# Variants of an antibody Fv against yeast sulfiredoxin

The starting design was an antibody Fv that sat across a short helix and neighbouring strands of Saccharomyces cerevisiae sulfiredoxin. All structures and binding effects here were computed, not measured.

Target: MSLQSNSVKPTEIPLSEIRRPLAPVLDPQKIDAMVATMKGIPTASKTCSLEQAEAAASAGELPPVDVLGVRVKGQTLYYAFGGCHRLQAYDRRARETQNAAFPVRCRVLPATPRQIRMYLGSSLDIE

Starting design: VH: QVQLVQSGAEVKKPGASVKVSCKASGYIFDFNPMHWVRQAPGQGLEWMGWIIPGIGKTNYAQKVQGRVTMTADTSTSTAYMDLRSLRSDDTAVYYCARMMLELMMDVWGQGTTVTVSS VL: DIVMTQTPLSLSVTPGQPASISCKSSQSLVDSDGHTVLYWYLQKPGQPPQLLIYEVSNRLSGVPDRFSGSGSGTDFTLKISRVEAEDVGIYYCMQDVQSPFTFGQGTKVEIK

Predicted structure:
């Protein structure tokens, strides 16, 4: 039975608690579109159709960022290996609101330390 | 439910290339490594490598290093295995299989038969 | 590379009788988190492999309780308490403590 179901409810994780160990490949226009969506202005992007942006803009939300939650010594550590454009949009919002712990809408997916080590075990060339 | 559906059988000549696809459904494709394993006729299982679809990171068995490229398209939830400079001993059934948490290769594709003959 | 050695390579079993398959690794399968990463798969005729047992002794959901795994370090065993016709196929052990991930040679189980 899969633990990574689409039925996982989004939750809010402070931006400051999300670890982002891989360098992103960024498209500035995509970041701009996401910030506009958070402000209620729908803008299409490579990964978000105008219809999806319109739904998100009417709610004032981006699609949830997928984060991996790893239990280590009784604590949950949060890792994001994707959603880099959304996280950059959240970074901009955090600066604009002067809140380093700006709430990030996340889908928290369980992961093992072994899976995290596979992600981190060798570098990728990221252009 | 969780499914891995692979492309159809291929017949190739020595020196050619083959690209096998594996379309995933029913789970979050980006975060779970996809493994490729092959099985020559009448033989056991041989691990070829893995890819982490969301970041494109790969790890290849040394035996196929230099001839294999594993890629993934997260927009279609499809993993690909491209094997070049084919030899007759590359004749095998090629499987994709996912990793999920502590479950290594818990779901397998149906297999793709690749036959390399003159 | 970690060599996985299975014995026997072929096993012919009267229905309802037990079967036991040994898997020995050339080095420890304990990972840096203290988990022993030894897996058992069954490949029924004409099918892809299917996972039965993960981390030595844990049955995957849906696997009958007549299957049990045990062992530690480098010595591992899969037991089938009463072999049924549907258990026919080739059983493989596999390690993922280090790359390349390696399988045993397989043990063919048949009904006699």
């Amino acid at each position: 039975m899969s633990l990574q179901s689409n039925s996982v409810k989004p939750t809010e994780i402070p931006l400051s608690e999300i670890r982002r160990p891989l360098a992103p490949v960024l498209d500035p226009q995509k970041i701009d579109a996401m910030v506009a969506t958070m402000k209620g202005i729908p803008t299409a992007s490579k990964t978000c159709s105008l219809e999806q942006a319109e739904a998100a803009a009417s709610a004032g939300e981006l699609p949830p960022v997928d984060v991996l939650g790893v239990r280590v010594k009784g604590q949950t550590l949060y890792y994001a290996f994707g959603g880099c454009h959304r996280l950059q949009a959240y970074d901009r919002r955090a600066r604009e609101t002067q809140n380093a712990a700006f709430p990030v809408r996340c889908r928290v997916l369980p992961a093992t330390p072994r899976q995290i080590r596979m992600y981190l075990g060798s570098s990728l060339d990221i252009e | 439910q969780v499914q891995l559906v692979q492309s159809g059988a291929e017949v190739k000549k020595p020196g050619a290339s083959v690209k096998v696809s594996c379309k995933a459904s029913g789970y979050i494709f980006d975060f779970n490594p996809m493994h490729w394993v092959r099985q020559a006729p009448g033989q056991g299982l041989e691990w070829m490598g893995w890819i982490i679809p969301g970041i494109g990171k790969t790890n290849y068995a040394q035996k196929v290093q230099g001839r294999v490229t594993m890629t993934a398209d997260t927009s279609t939830s499809t993993a690909y295995m491209d094997l070049r400079s084919l030899r007759s001993d590359d004749t095998a059934v090629y499987y994709c299989a996912r990793m999920m948490l502590e479950l290594m290769m818990d779901v397998w594709g149906q297999g793709t038969t690749v036959t390399v003959s003159s | 590379d970690i060599v996985m050695t299975q014995t026997p390579l072929s096993l012919s079993v009267t229905p309802g009788q037990p079967a036991s398959i040994s898997c020995k690794s050339s080095q420890s399968l304990v990972d840096s988190d203290g988990h022993t990463v030894l897996y058992w798969y069954l490949q029924k005729p004409g099918q892809p492999p299917q996972l039965l047992i993960y981390e030595v002794s844990n049955r995957l959901s849906g696997v009958p309780d007549r299957f049990s795994g045990s062992g530690s370090g480098t010595d591992f065993t899969l037991k089938i308490s009463r072999v049924e016709a549907e258990d026919v196929g080739i059983y493989y052990c596999m390690q993922d403590v280090q790359s390349p991930f390696t399988f045993g040679q397989g043990t063919k189980v048949e009904i006699k």

Binder residues are marked HC (heavy chain) or LC (light chain), and unmarked residues are the target's. Numbering is sequential along each chain.

HC Pro33, Trp50, Ile52, Ile55, Lys57 and Met99 surrounded the helix residues Met118 and Tyr119. HC Ile28 and Phe31 lay against the strands, and HC Leu101 covered Pro110 to Thr112. LC Asp96 and Asp33 formed salt bridges with the target's Arg114 and Arg117, respectively.

## 1. HC M100Y and LC F101Y

HC Met100, in CDR-H3, rested against Gln4, while LC Phe101 had no stable target contact. Consider this pair of edits, which improved predicted binding and was carried forward. HC Tyr100 only grazed Leu3, Pro110 and Gln115, and LC Tyr101 brushed Met118. Such light contacts did not explain the gain, and neither edit could be credited alone.

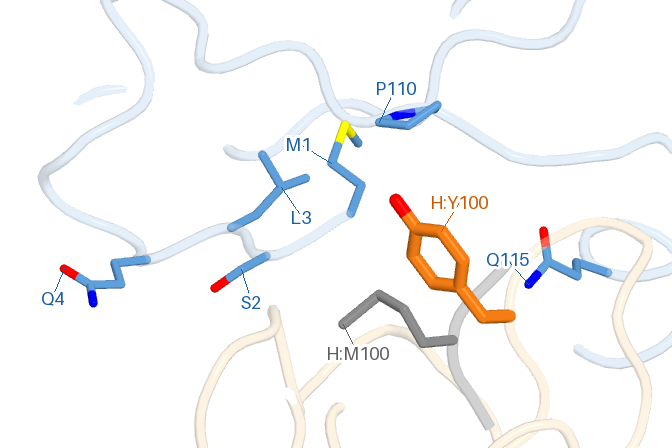
HC M100Y near Leu3, Gln4, Pro110 and Gln115, with the old side chain gray, the new one orange and target residues blue. In every panel, a dashed line is a polar contact in that particular model; only those that persist from model to model count as bonds in the text.

## 2. HC L101T

HC Leu101 lay over Pro110, Ala111 and Thr112. Binding was modelled for this variant, and the result was parity with the best design so far, so leucine stayed. Threonine kept only Pro110, while HC Val2 and Tyr27 met the target's Gln4. Partial cover of this patch may have been enough.

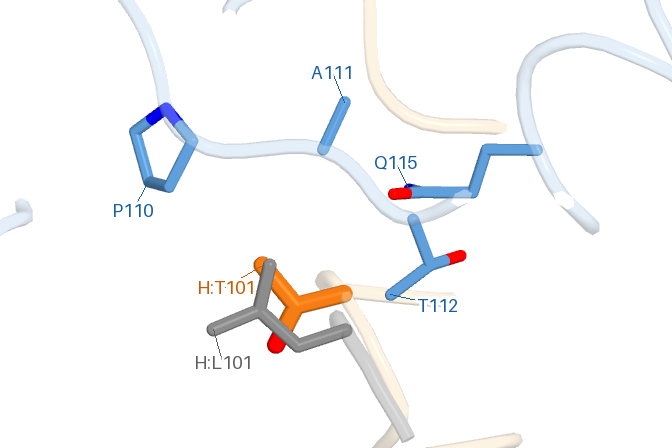
HC L101T beside Pro110, Ala111 and Thr112.

## 3. HC M104T and LC S32I

HC Met104 made no lasting contact, and LC Ser32 hydrogen-bonded to Arg117. The predicted interaction gained slightly in strength over the best design so far, and both edits were kept. LC Ile32 leaned on Arg117, HC Thr104 skimmed Arg114, and the HC Glu102 backbone gained a hydrogen bond to Arg114. Arginine's hydrocarbon stem can accept a nonpolar neighbour, although either edit might have supplied the small gain.

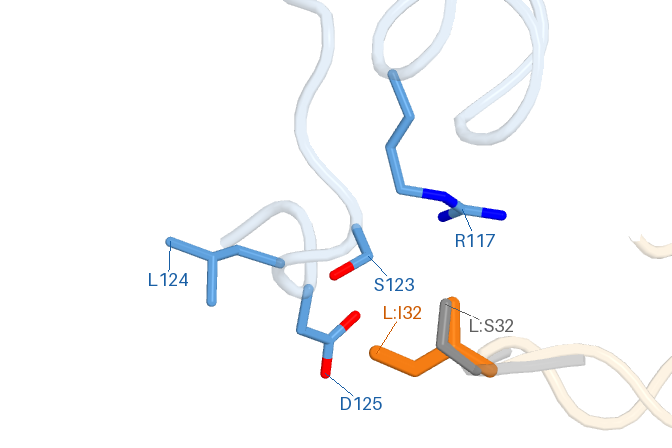
LC S32I beside Arg117, Leu124 and Asp125.

## 4. HC F31I and HC L101F

HC Phe31 covered Asp66, Leu68 and Leu109, and HC Leu101 spanned Pro110 to Thr112. Predicted affinity for this variant went down, and it was dropped. HC Ile31 kept the backbone hydrogen bond to Tyr119 but lost Asp66, while HC Phe101 lost Ala111. Both sites stayed hydrophobic, which suggested a poorer fit of shape at one or both.

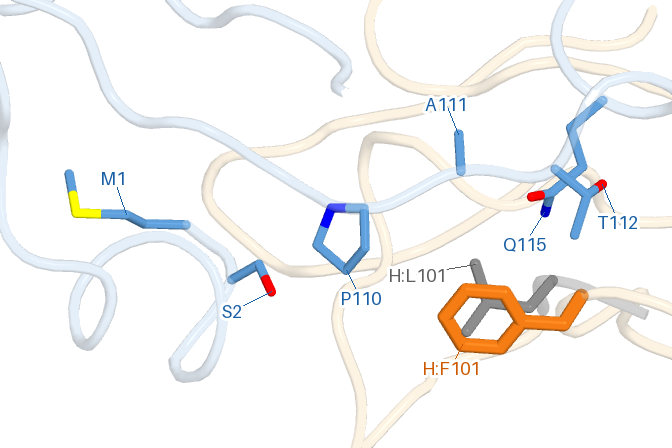
HC L101F beside Pro110, Ala111 and Thr112.

## 5. HC E102S and LC I32S

HC Glu102 bonded to Arg114 through its backbone, and LC Ile32 lay against Arg117. Consider the two serines, which left predicted binding about level and were not retained. The backbone bond survived, presumably because it needed no particular side chain. LC Ser32 regained its hydrogen bond to Arg117, perhaps a fair exchange for the lost packing.

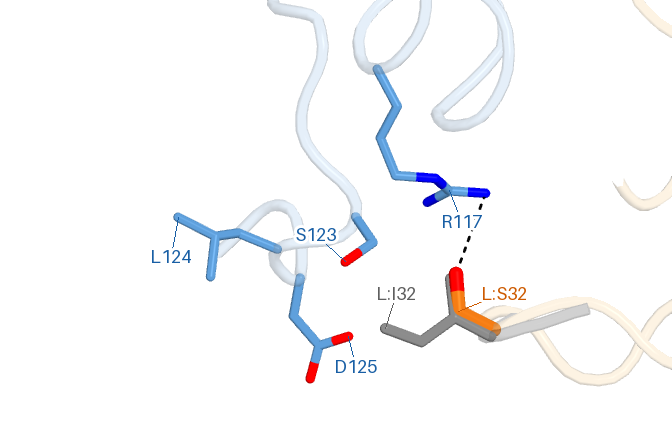
LC I32S beside Arg117, Leu124 and Asp125.

## 6. HC Y100W and LC E55Q

In the best design so far, HC Tyr100 rested on Leu3 and LC Glu55 formed a salt bridge with Arg114. Binding was computed for this variant, and the result was a tie, so neither edit was kept. Tryptophan only brushed Gln115, and the salt bridge disappeared. New contacts, including a hydrogen bond from HC Asn32 to Gln115, may have compensated.

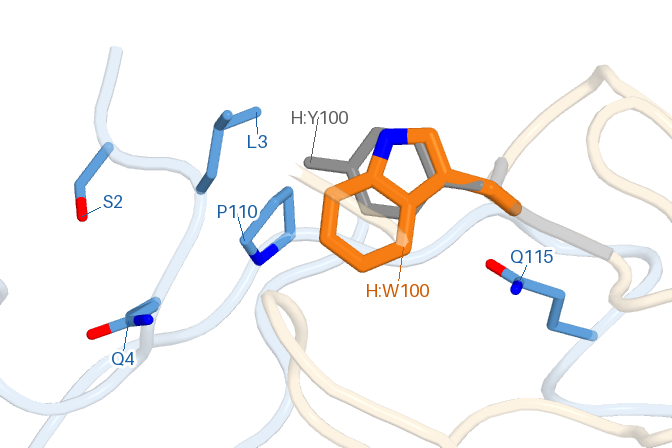
HC Y100W near Leu3, Pro110 and Gln115.

## 7. HC N32R and HC L103V

HC Asn32 lightly touched Gln115 and Tyr119, and HC Leu103 lay against Met1. The modelled interaction kept roughly the strength of the best design so far, which stayed in place. HC Arg32 hydrogen-bonded to the Pro110 backbone, while HC Val103 lost touch with the target. Packing lost at Asp66 and Met118 may have offset the new bond.

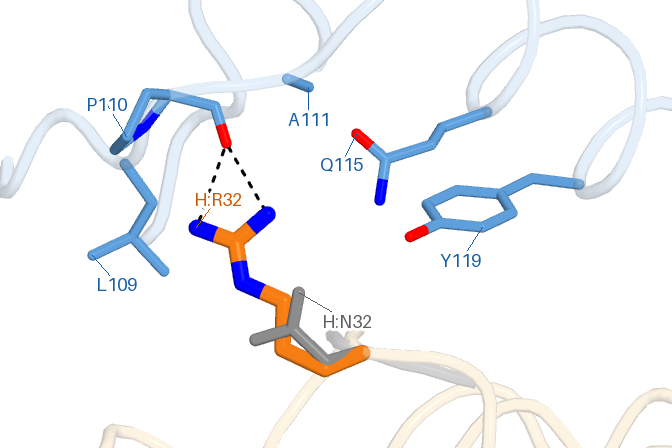
HC N32R near Pro110, Gln115 and Tyr119.

## 8. HC F31M and LC D33R

HC Phe31 sat on Asp66, Leu68 and Leu109, and LC Asp33 paired with Arg117. Predicted affinity went down sharply, and the variant was discarded. Methionine kept Leu68 but traded Asp66 and Leu109 for Phe81 and Tyr119. LC Arg33 met Pro113 and paired with Glu127. Losing the aromatic ring, bringing positive charge near the target's arginines, or both could have caused the drop.

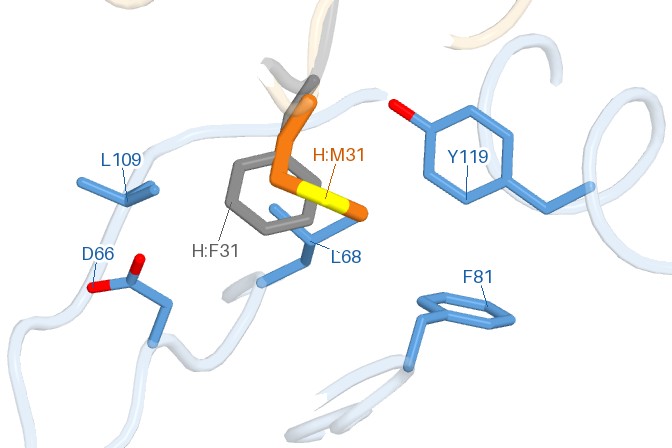
HC F31M among Asp66, Leu68, Phe81, Leu109 and Tyr119.

## 9. HC Y100I and HC T104E

HC Tyr100 contacted Leu3, and HC Thr104 just reached Arg114. Consider these edits, which made little difference to predicted binding and were set aside. Isoleucine found no steady partner. HC Glu104 formed a salt bridge with Arg114, but that arginine lost its hydrogen bonds to HC Glu102 and LC Tyr39, so it seemed merely to have changed partners.

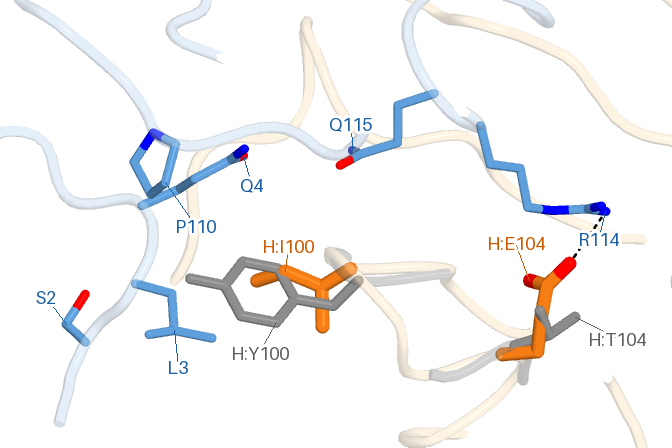
HC Y100I and HC T104E near Leu3, Arg114 and Gln115.

## 10. HC G54V

HC Gly54, in CDR-H2, had no persistent contact with the target. Binding was modelled for the valine variant, and the result was a gain over the best design so far, so the edit was carried forward. Valine settled against Tyr119. It probably extended the nonpolar wall that HC Ile52 and Ile55 already formed around that ring.

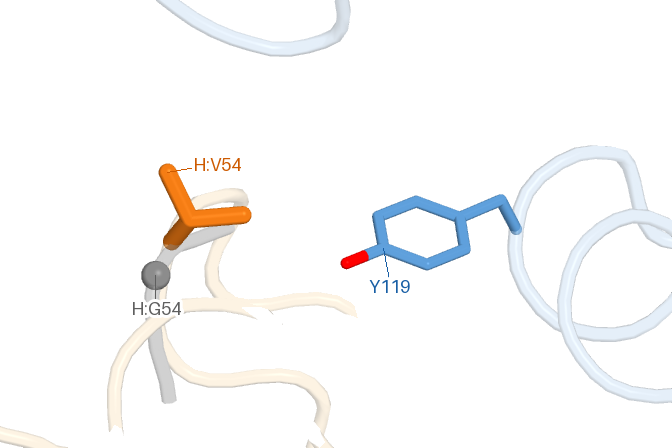
HC G54V beside Tyr119.

## 11. LC I32V and LC D33P

LC Ile32 now touched Arg117, Leu124 and Asp125, while LC Asp33 paired with Arg117 but lay near the like-charged Asp125. The predicted interaction held about the same strength, and the edits were not adopted. Valine made only glancing contacts, and proline made no stable ones. Relief of the repulsion may have balanced the lost salt bridge and packing.

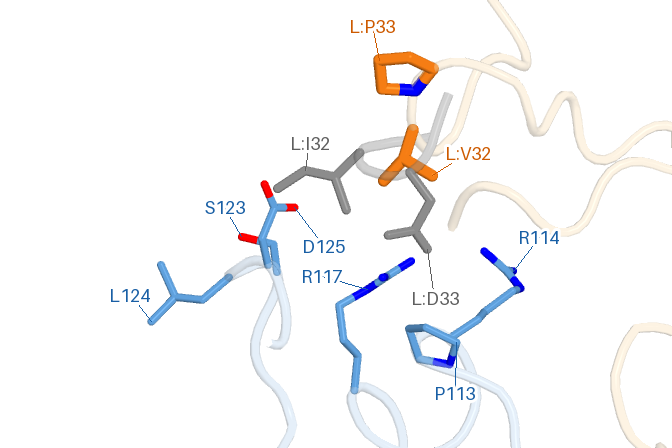
LC I32V and LC D33P near Arg117, Leu124 and Asp125.

## 12. HC Y27L and HC K57L

HC Tyr27 grazed Gln4, and HC Lys57 stretched along Met118 and Tyr119. Predicted affinity fell, so both original residues stayed. HC Leu27 bonded to Gln4 through its backbone, and HC Leu57 kept only Tyr119. Leucine may have lacked the reach to cover both helix residues, although its effect was not isolated.

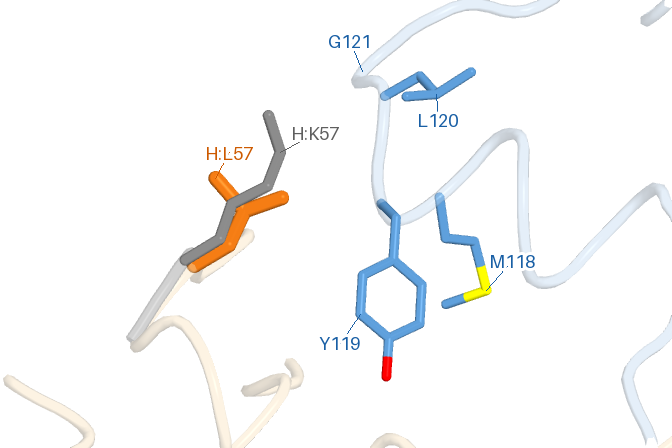
HC K57L beside Met118 and Tyr119.

## 13. HC M99Q and HC L101G

HC Met99 lay against Gln115 and Met118, and HC Leu101 covered Pro110 to Thr112. Consider this CDR-H3 pair, which worsened predicted binding and was dropped. Glutamine held only Met118, and glycine just skimmed Met1, Thr112 and Gln115. Both edits removed nonpolar surface, a likely cost, and glycine may also have loosened the loop.

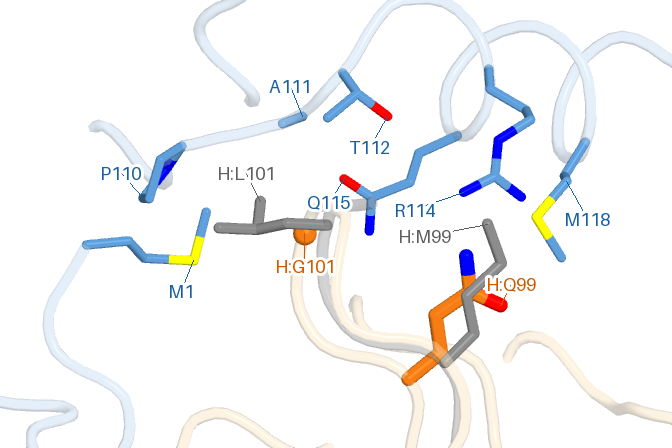
HC M99Q and HC L101G near Pro110, Thr112, Gln115 and Met118.

## 14. HC I28Y

HC Ile28 touched Gln4, Ser5 and Leu109. Binding was computed for the tyrosine variant, and the result roughly matched the best design so far, so isoleucine remained. Tyrosine kept those partners, reached Ser2 and Val8, and added hydrogen bonds. The additions lay in the target's N-terminal segment, which may have been too mobile to reward them.

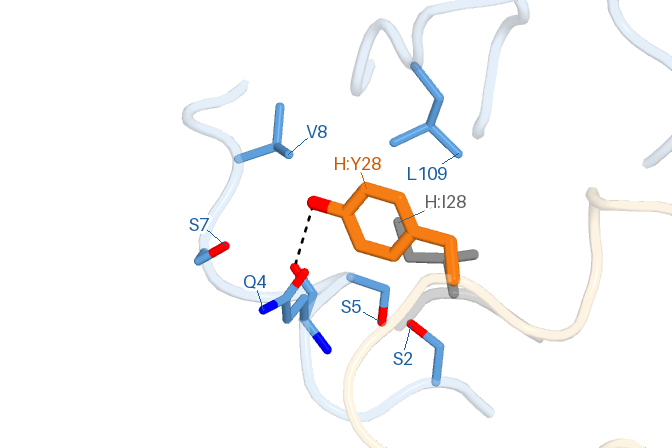
HC I28Y among Ser2, Gln4, Ser5, Val8 and Leu109.

## 15. HC I28N and HC Y100T

HC Ile28 rested on Gln4, Ser5 and Leu109, while HC Tyr100 brushed Pro110 and Gln115. The modelled interaction lost strength against the best design so far, and the variant was not kept. Asparagine held Gln4 but lost Ser5 and Leu109, and threonine only grazed Ser2 and Gln115. Reduced cover of the hydrophobic Leu109 was a plausible cause, though threonine may have contributed.

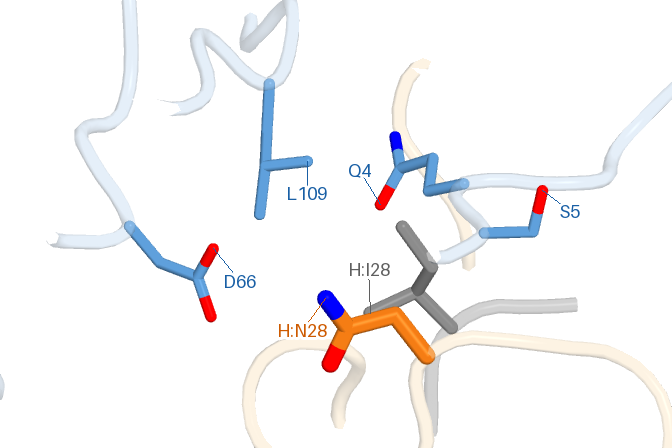
HC I28N near Gln4, Ser5 and Leu109.

## 16. HC Y100R

HC Tyr100 made only light contact with Pro110 and Gln115. Predicted affinity for the arginine variant dropped steeply, and tyrosine stayed. HC Arg100 hydrogen-bonded to the Met1 backbone and, through its own backbone, to Gln115. However, HC Val54 and Lys57 stopped packing against the target's Tyr119, and HC Leu101 left Pro110. The long, charged side chain apparently disturbed the wider interface.

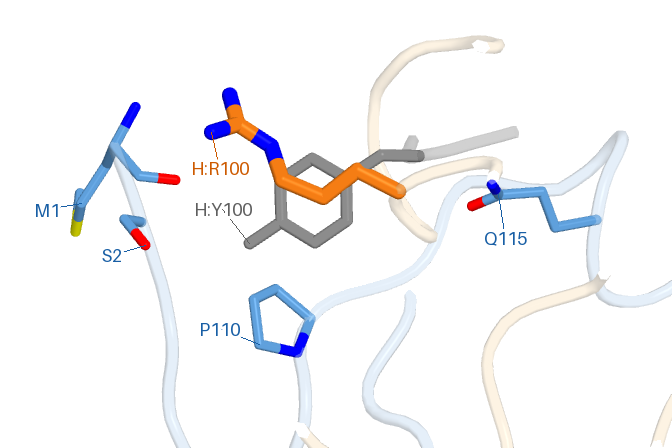
HC Y100R near Met1, Pro110 and Gln115.

## The best design

Variant 10 was best overall, carrying HC G54V, M100Y and M104T with LC S32I and F101Y. Its predicted binding was far better than the starting design's, and its interface was modelled with moderate confidence.

Final design: VH: QVQLVQSGAEVKKPGASVKVSCKASGYIFDFNPMHWVRQAPGQGLEWMGWIIPVIGKTNYAQKVQGRVTMTADTSTSTAYMDLRSLRSDDTAVYYCARMYLELTMDVWGQGTTVTVSS VL: DIVMTQTPLSLSVTPGQPASISCKSSQSLVDIDGHTVLYWYLQKPGQPPQLLIYEVSNRLSGVPDRFSGSGSGTDFTLKISRVEAEDVGIYYCMQDVQSPYTFGQGTKVEIK

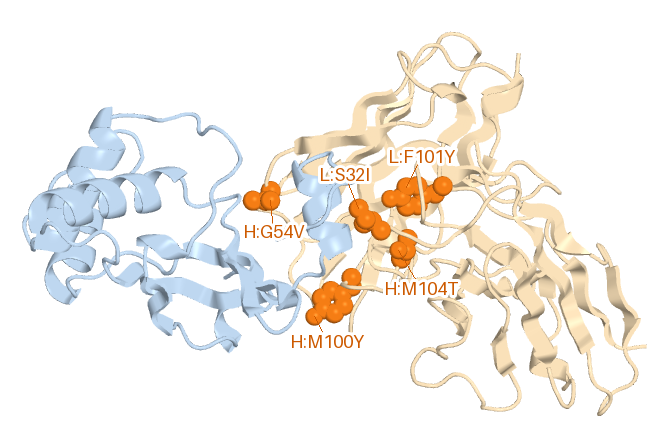
The whole final complex, with the target pale blue, the binder pale orange and side chains that differ from the start as orange spheres.

## What this target wants from a binder

The predictions favored a largely nonpolar enclosure for Met118 and Tyr119, built from HC Pro33, Trp50, Ile52, Val54, Ile55, Met99 and the long Lys57. Valine at HC 54 was the only gain traced to a single edit. Nearby, they favored a hydrophobic or aromatic residue at HC 28, phenylalanine at HC 31, and leucine or threonine at HC 101.

They also favored acidic partners for the helix arginines: LC Asp96 for Arg114, and LC Asp31 and Asp33 for the target's Arg117. Some salt bridges could nevertheless be lost or added with little net effect.

The clearest thing to avoid was arginine at HC 100. Paired edits also cautioned, less directly, against arginine at LC 33, replacing HC Phe31, and thinning the packing at HC 28, 57, 99 or 101. Extra contacts with the target's N-terminal segment brought no reliable predicted benefit.